# Interface edits in a minibinder against a Spirosomataceae esterase

The target was an esterase from the bacterial family Spirosomataceae, and the sequence used may represent one domain of the protein. Its binding site was formed by helices and loops that combined aromatic and methionine side chains with many acidic residues.

Target sequence: MKSYPLVLVVTITLYACSVTDKADNNNPQPLKHEHRLYAEAVKDTFNISVQLPEKYYEKPDEKYPTVYVLDANFYFPMLAEVVKQYETAGLLPPMILVGIGYKSFAAMDSLRERDYLYPAAIPSDEMKSPGGGKNFNTFITKQLIPHIDTRFRTQTQQRALLGHSFGGYFTFYALLNQLSANTTAFDNIASASPNLWYNNYYLNQLTEALKTRKSDNHLNVFISAGGKEDMQWNIAPVTKLSQSIIESKVPNVNLQYSIYNDLDHMDTSLITFIKALQTFYKQPDN

Starting design, a 90-residue minibinder: MSEFKFDWPELSELFEAGRKLFDKAKENGDEKLEDILNRFLKVASSPNIGRLSVESLLKFKKRLEKLQEERGIPDEDVQEFIDRLEELAS

Predicted structure:
């Protein structure tokens, strides 16, 4: 039966069921989705969470920017609510939020060191990461992004990647990788408290790699550290890389960095993500 | 055996104590103590959900204990820091 809302009432579901097929117990058009996805390049399974904008089903021709957040077991529930409320308040545009998580918090804690770092750890890193970040980036760019783009109405430009700590490191590794491959998977990067010291400052090569960029699209980079963090290991490396990129004057690269005086390593994440999203997707003032 | 204990005020106090001891080691030219504490501060700079663990605390405790054994007369400030590591790892 083709429901016509003007004349009738129950859309999509049948009155013959008399109530059992109505959406009041199951939402036939959920705004949140969650599923497991086996990552071929990683040979492991991720928990993928998606939040759609409020009017997604009411506007079937609209396409939305897509925002990917790492450490999603922790960050997706919090950021999803902020994005939803900020859309209603006019503080963010409607967007699709994608969380890349693990089967549990414990798995996230353990496996993020495998997936967020490249190359393999060296002795001075004081850790045993195999440097699986290349495989994880392949999963994101070759499998996850196409998977999301075919299932939801996405804009294929202006994707954002958000990460904190080792996840912040990974956002810059993903950027380095797309520069080397001459691709444009992400145009917006938010990196909170990145561990830039990893593998003897491997990502310091980003400034030189950016000079090889051939895209006319704007690349927006938002970096942060907390002012209470370690000066040598966290604050100074963020400042140095940020200033190096700014001073390089690479065309179409917009970098903003903030040292939040009263914040520490663990409380830079959400503030950075929110500010970054507002910067990336801000509507022009009058 | 590795188990994450997550108490930010206690970790913050430990980090401050480690930084203070590192600065003292550097000022005094104590290169072995400086190296151990510099690596501790690197690990502590990333105290995300799973990075800093009981295993990590015990690793640095053991390194500092070995240094104290090599010196004949243990440094009291280093011993206090060792005791803090053990307390948080318990």
């Amino acid at each position: 039966m083709k429901s016509y809302p003007l004349v009738l009432v129950v859309t999509i579901t049948l009155y013959a069921c008399s109530v059992t097929d109505k959406a009041d117990n199951n939402n036939p058009q959920p705004l949140k989705h969650e599923h497991r996805l086996y990552a071929e390049a990683v040979k492991d399974t991720f928990n993928i969470s998606v939040q759609l904008p409020e009017k997604y089903y009411e506007k079937p021709d609209e396409k939305y920017p897509t925002v990917y957040v790492l450490d999603a077991n922790f960050y997706f529930p919090m950021l999803a609510e902020v994005v939803k409320q900020y859309e209603t308040a006019g503080l963010l545009p409607p967007m699709i939020l994608v969380g890349i998580g693990y089967k549990s918090f414990a798995a996230m804690d353990s496996l993020r060191e495998r997936d967020y770092l490249y190359p393999a750890a060296i002795p001075s890193d004081e850790m045993k990461s195999p440097g699986g970040g290349k495989n994880f980036n392949t999963f994101i760019t070759k499998q996850l992004i196409p998977h999301i783009d075919t299932r939801f109405r996405t804009q294929t430009q202006q994707r954002a990647l958000l990460g904190h700590s080792f996840g912040g490191y990974f956002t810059f590794y993903a950027l380095l990788n797309q520069l080397s491959a001459n691709t444009t998977a992400f145009d917006n990067i938010a990196s909170a408290s990145p561990n830039l010291w990893y593998n003897n400052y491997y990502l310091n090569q980003l400034t030189e790699a950016l000079k090889t960029r051939k895209s006319d699209n704007h690349l927006n980079v938002f970096i942060s550290a907390g002012g209470k963090e370690d000066m040598q290991w966290n604050i100074a490396p963020v400042t140095k890389l940020s200033q190096s990129i700014i001073e390089s004057k690479v065309p179409n690269v917009n970098l903003q960095y903030s040292i939040y005086n009263d914040l520490d390593h663990m409380d830079t994440s959400l503030i950075t993500f929110i500010k970054a999203l507002q910067t990336f997707y801000k509507q022009p003032d009058n | 055996m590795s188990e994450f204990k997550f108490d930010w005020p206690e970790l913050s106090e430990l980090f401050e104590a480690g930084r203070k001891l590192f600065d003292k080691a550097k000022e005094n030219g104590d290169e072995k103590l400086e190296d151990i504490l510099n690596r501790f501060l690197k690990v502590a700079s990333s105290p995300n959900i799973g990075r800093l663990s009981v295993e990590s605390l015990l690793k640095f405790k053991k390194r500092l204990e070995k240094l104290q054994e090599e010196r004949g007369i243990p440094d009291e400030d280093v011993q206090e820091f060792i005791d803090r590591l053990e307390e948080l790892a318990s």

All structures were computed, and effects on binding were judged from a model's scoring of the interface rather than measured. Each candidate was made from the best design so far and compared with it.

## Helix 2 and neighbouring contacts

The first candidate combined S45N with R63A, and its predicted binding was weaker. In helix 2 of the binder, S45 had hydrogen-bonded to target W197 and, through its backbone, to target N234 and H265. Asparagine kept only the bond to H265. In helix 3, alanine removed the salt bridge from R63 to target E126, and binder F60 also lost its packing against that glutamate. Either edit could have been responsible, and neither was kept.

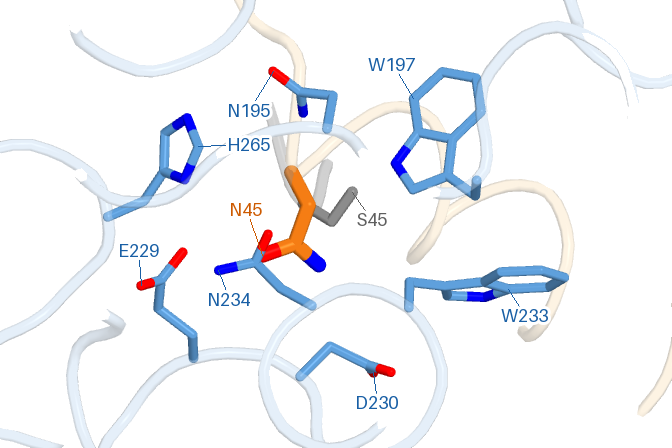
Binder edit S45N, with the old side chain in gray, the new one in orange, and target residues including W197, N234 and H265 in blue. These views use one predicted model apiece and draw its polar contacts as dashes; the description keeps to bonds found in a majority of the models.

With R19E and K42Q together, predicted binding was far weaker. Binder R19, in helix 1, had formed a salt bridge with target D230. Binder K42, in helix 2, had lain against target W197 and W233 while hydrogen-bonding to the backbone of target S124. The candidate could not be placed reliably on the target, so its contacts were unknown. Charge repulsion near D230 and loss of the lysine beside the tryptophans were both plausible causes.

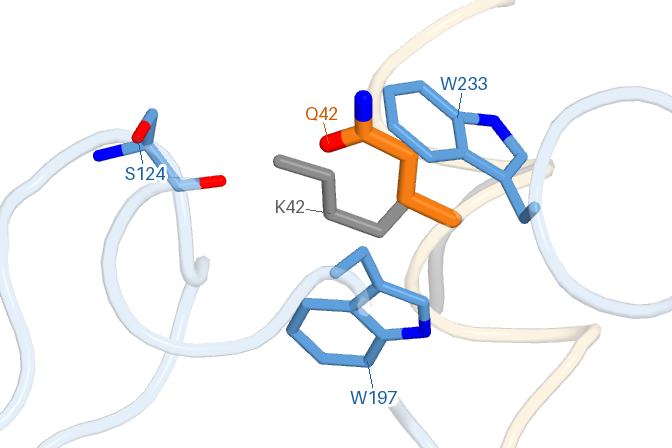
Binder edit K42Q, overlaid on the earlier design's pose, with target S124, W197 and W233.

The pair S45K and R51K was also far inferior by the score, and gave no dependable binding geometry. Lysine may have been too long for the space that binder S45 occupied among target W197, N234 and H265. In the loop after helix 2, lysine may also have failed to reproduce the packing of R51 against target M127 and F166. The two effects could not be separated.

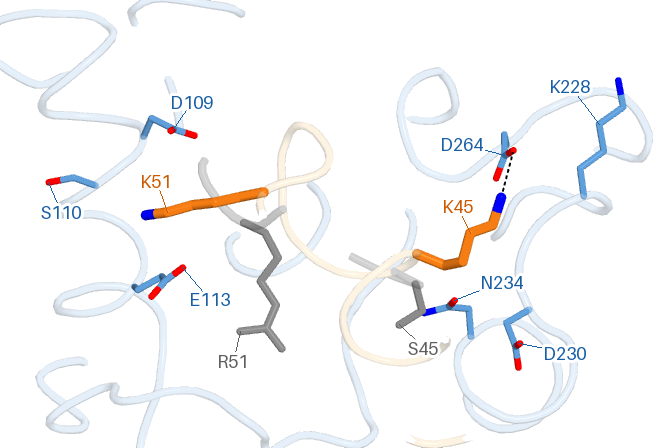
Binder edits S45K and R51K, shown with target residues including D109, E113, D230 and N234.

K42A alone made predicted binding far weaker. The binder's placement was again uncertain, but this candidate isolated the importance of its K42. Lysine offers a long aliphatic stem and a terminal positive charge, both well suited to tryptophan rings, and it can donate a hydrogen bond to a backbone carbonyl. Alanine presumably could not reach target W197, W233 or S124 in the same way. The starting design remained the best design so far.

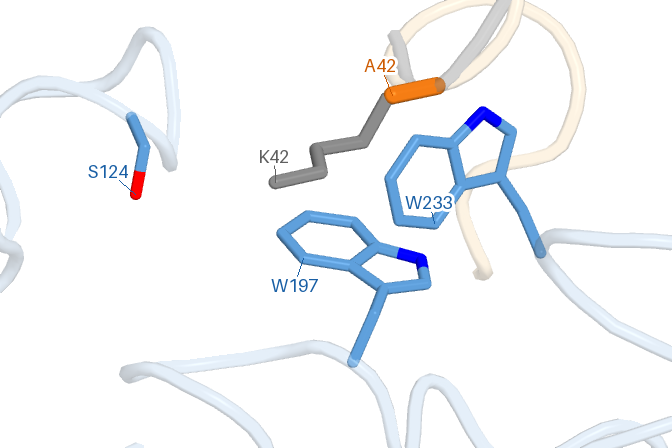
Binder edit K42A, superimposed on the earlier design's pose, beside target S124, W197 and W233.

## The loop after helix 2

N48L left predicted binding about the same. The binder's asparagine had rested against target R112, whereas leucine lay against target M266. One contact was apparently exchanged for another of similar value, and the edit was not retained.

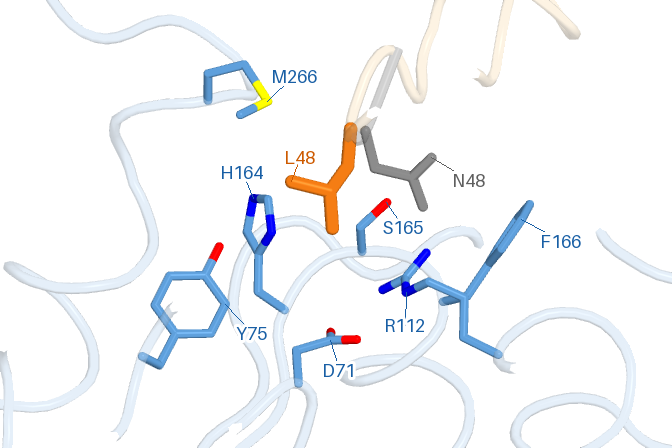
Binder edit N48L among target residues including R112, F166 and M266.

A smaller side chain at the same position, N48S, was likewise about equal by the score. Serine only grazed target R112. Elsewhere, binder R51 lost its packing against target F166, while binder K59 gained a hydrogen bond to the backbone of target E126. Position 48 thus tolerated both leucine and serine in the starting design, which was kept.

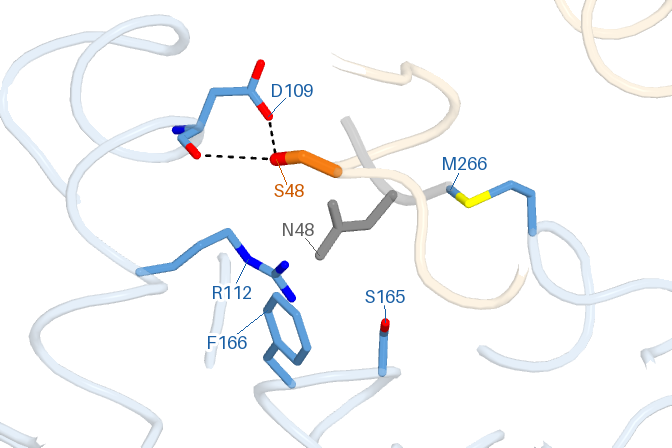
Binder edit N48S with target residues including D109, R112 and F166.

When N28A and I49M were introduced together, predicted binding became stronger. Binder position 28, in helix 1, made no persistent target contact before or after. In the loop, I49 had packed against target D109, whereas methionine reached target F74, M108 and R112. Binder F4 also gained packing against target F74 and F105, as did binder F6 against target M266. The flexible, unbranched methionine probably fitted this largely nonpolar patch better, although an indirect contribution from N28A could not be excluded. Both edits were carried forward.

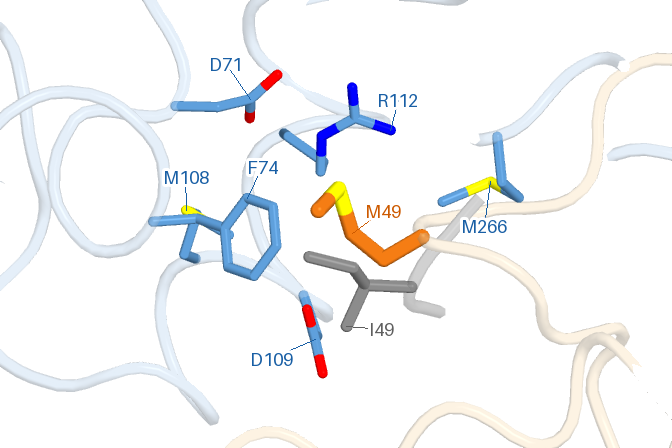
Binder edit I49M with target residues including F74, M108, D109 and R112.

## The N-terminal segment, adjoining helices and loop

The candidate carrying F4Y and N38S showed essentially unchanged predicted binding. Binder F4 had packed against target F74 and F105, but tyrosine only brushed F74. Similarly, shortening binder N38 to serine in helix 2 left only marginal contact with target W233. New packing between binder S46 and target W197 may have offset these losses. Neither edit was adopted.

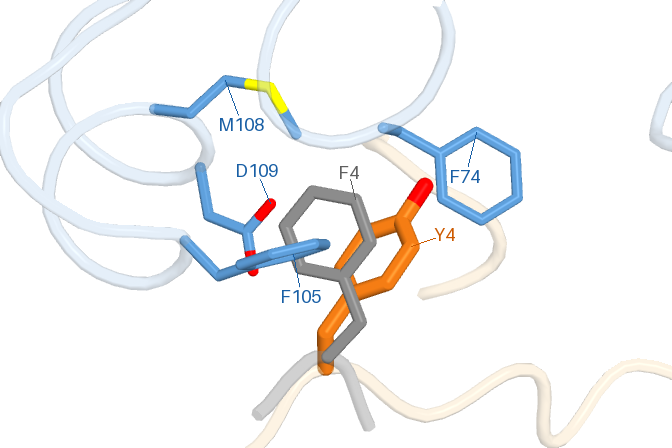
Binder edit F4Y near target F74, F105, M108 and D109.

Combining F4L with K42H gave a candidate that was far inferior by the score. Leucine at binder position 4 made no lasting target contact. Histidine preserved the lysine's contacts with target S124, W197 and W233 and added packing against D125. However, the binder shifted, separating its F6 from target M266 and its W8 from target D264 and H265. The shorter, mostly neutral histidine may have held its partners at the expense of the wider fit, though F4L could also have contributed.

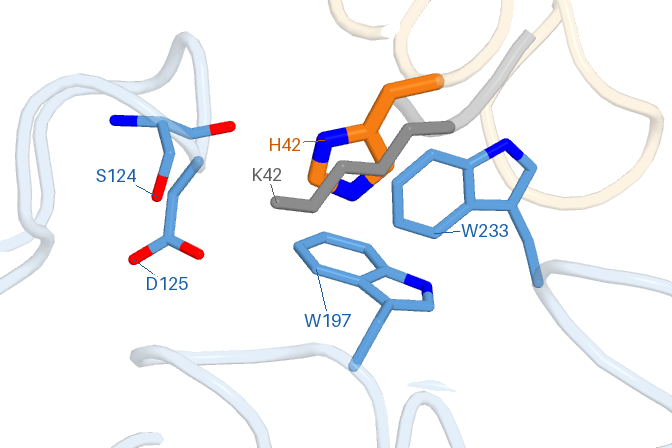
Binder edit K42H beside target S124, D125, W197 and W233.

The single edit F15R produced stronger predicted binding. In helix 1, phenylalanine had packed against target D230, whereas arginine formed a salt bridge with target D264. A positive side chain probably suited this acidic region better than a nonpolar ring. Binder N38 also gained a hydrogen bond to target Q232 and binder S46 settled against target W197, while packing was lost between binder F4 and target F74 and between binder P47 and target H265. This candidate became the best design so far.

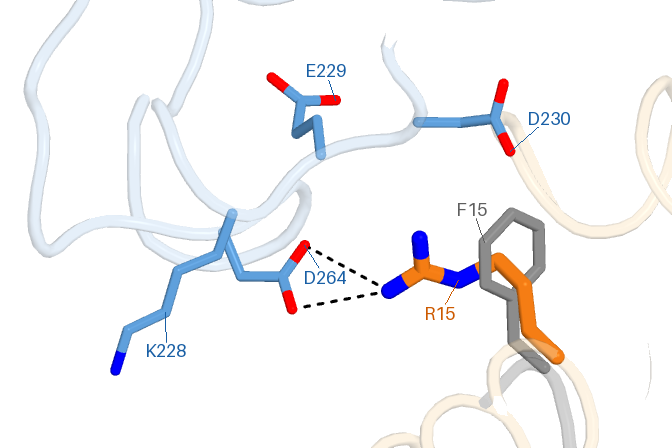
Binder edit F15R with target K228, E229, D230 and D264.

For R15L together with N48F, predicted binding was far weaker. Leucine gave up the salt bridge to target D264. In the best design so far, binder N48 had hydrogen-bonded to target R112 and the backbone of D109, and packed against R112 and F166. Phenylalanine instead lay against target F74, F105, M108 and M266, and the binder moved. Its M1 and E3 picked up contacts, but its W8 left target D264 and H265, and its N38 lost the bond to target Q232. The added hydrophobic packing apparently did not compensate, although neither edit could be blamed alone.

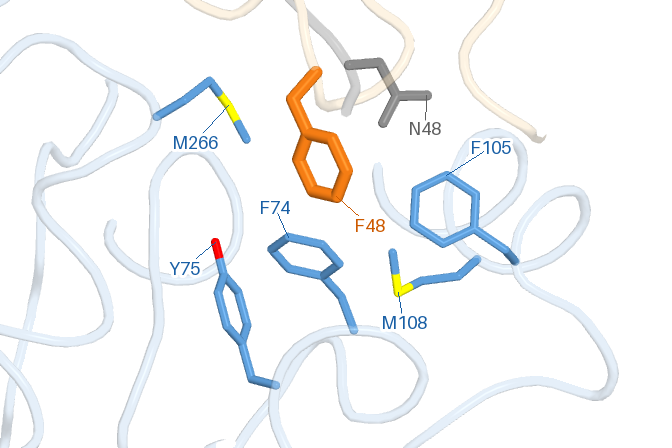
Binder edit N48F, with the old binder overlaid on the new pose, near target residues including F74, F105, M108 and M266.

## The loop and helix 3

D35E with M49S was inferior by the score. Binder position 35, in helix 2, had no stable target contact with either side chain. Binder M49 had packed against target M108 and R112, whereas serine only skimmed D109, R112 and E113. Binder S45 and S46 also lost their hydrogen bonds to target N234, and S46 no longer packed against target W197. Removal of the methionine's bulk was the likelier cause, though it was not tested separately.

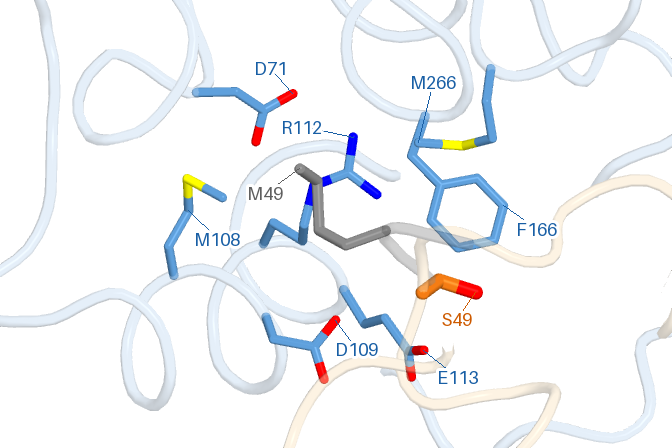
Binder edit M49S with target residues including M108, D109, R112 and E113.

P47N and M49K together also weakened predicted binding. Binder position 47 stayed in only slight contact with target H265, while lysine at position 49 lay against target M266 instead of M108 and R112. Binder S46 exchanged its hydrogen bond to target N234 for bonds to S165, N195 and W197, and binder N48 lost its bond to target D109 and its packing against F166. Lysine resembles methionine in length, so its charge may have been poorly accommodated near target R112. Replacing proline may also have loosened the loop.

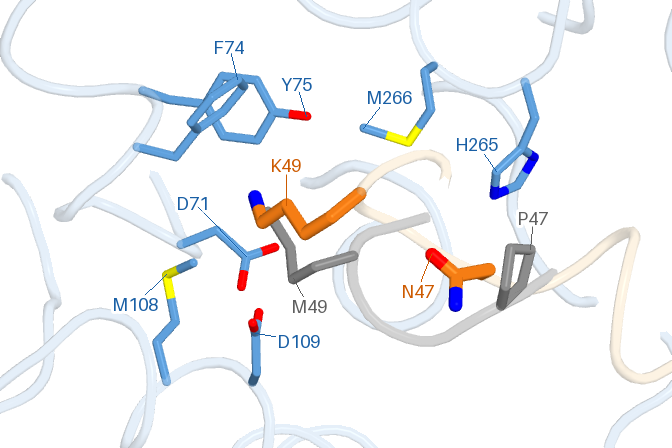
Binder edits M49K and P47N with target residues including M108, H265 and M266.

The helix 3 edits F60M and R63V made predicted binding far weaker. Binder F60 had packed against target E126 and binder R63 had formed a salt bridge with it, but neither replacement stayed in contact with the target. Binder N48 also lost packing against target R112, although binder F4 and P47 regained it against target F74 and H265, respectively. As with the candidate containing R63A, the result suggested that contacts around E126 mattered, without isolating either residue.

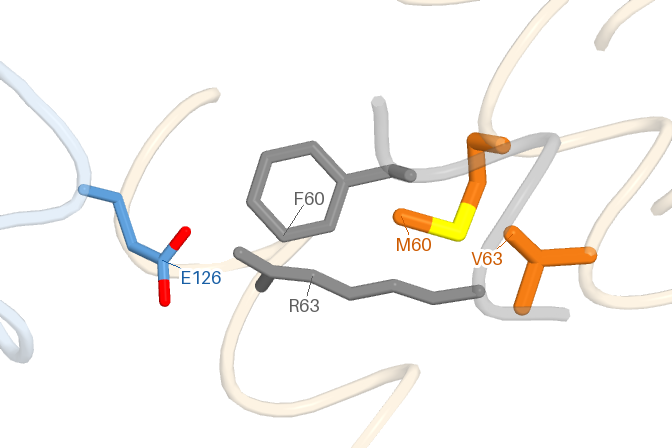
Binder edits F60M and R63V beside target E126.

## The interface as a whole

The best design overall carried F15R, N28A and I49M. Its predicted binding was far stronger than that of the starting design, and its interface was modelled with confidence.

Final sequence: MSEFKFDWPELSELREAGRKLFDKAKEAGDEKLEDILNRFLKVASSPNMGRLSVESLLKFKKRLEKLQEERGIPDEDVQEFIDRLEELAS

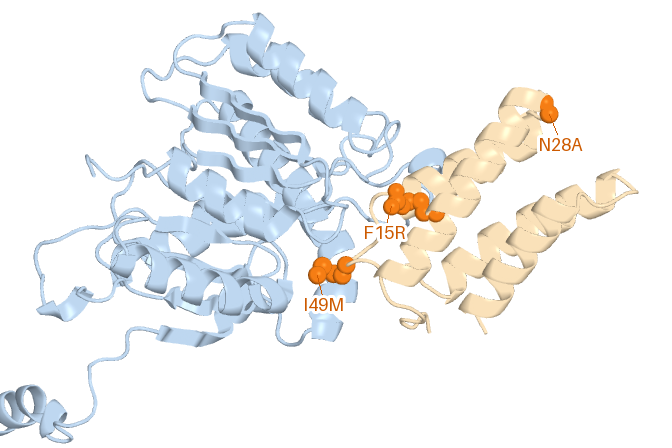
The final complex, with the target in pale blue, the binder in pale orange, and side chains that differ from the start as orange spheres.

The predictions favored a binder that met the target's acidic residues with positive side chains. The clearest case was arginine at binder position 15, opposite target D264. Binder R19 paired with target D230, and binder R39, K59 and R63 surrounded target E126 with support from V43 and F60, although none of these was tested alone. The predictions also strongly favored keeping lysine at binder position 42, against target W197 and W233.

On the less direct evidence of paired edits, they favored a small serine at binder position 45 and a flexible, nonpolar methionine at position 49, against target M108 and R112. Binder position 48 accepted leucine or serine in the starting design without benefit. The predictions disfavored candidates that replaced K42, enlarged S45, put serine or lysine at position 49, or removed salt bridges to the acidic residues, as well as those that gained local packing while shifting the binder out of position.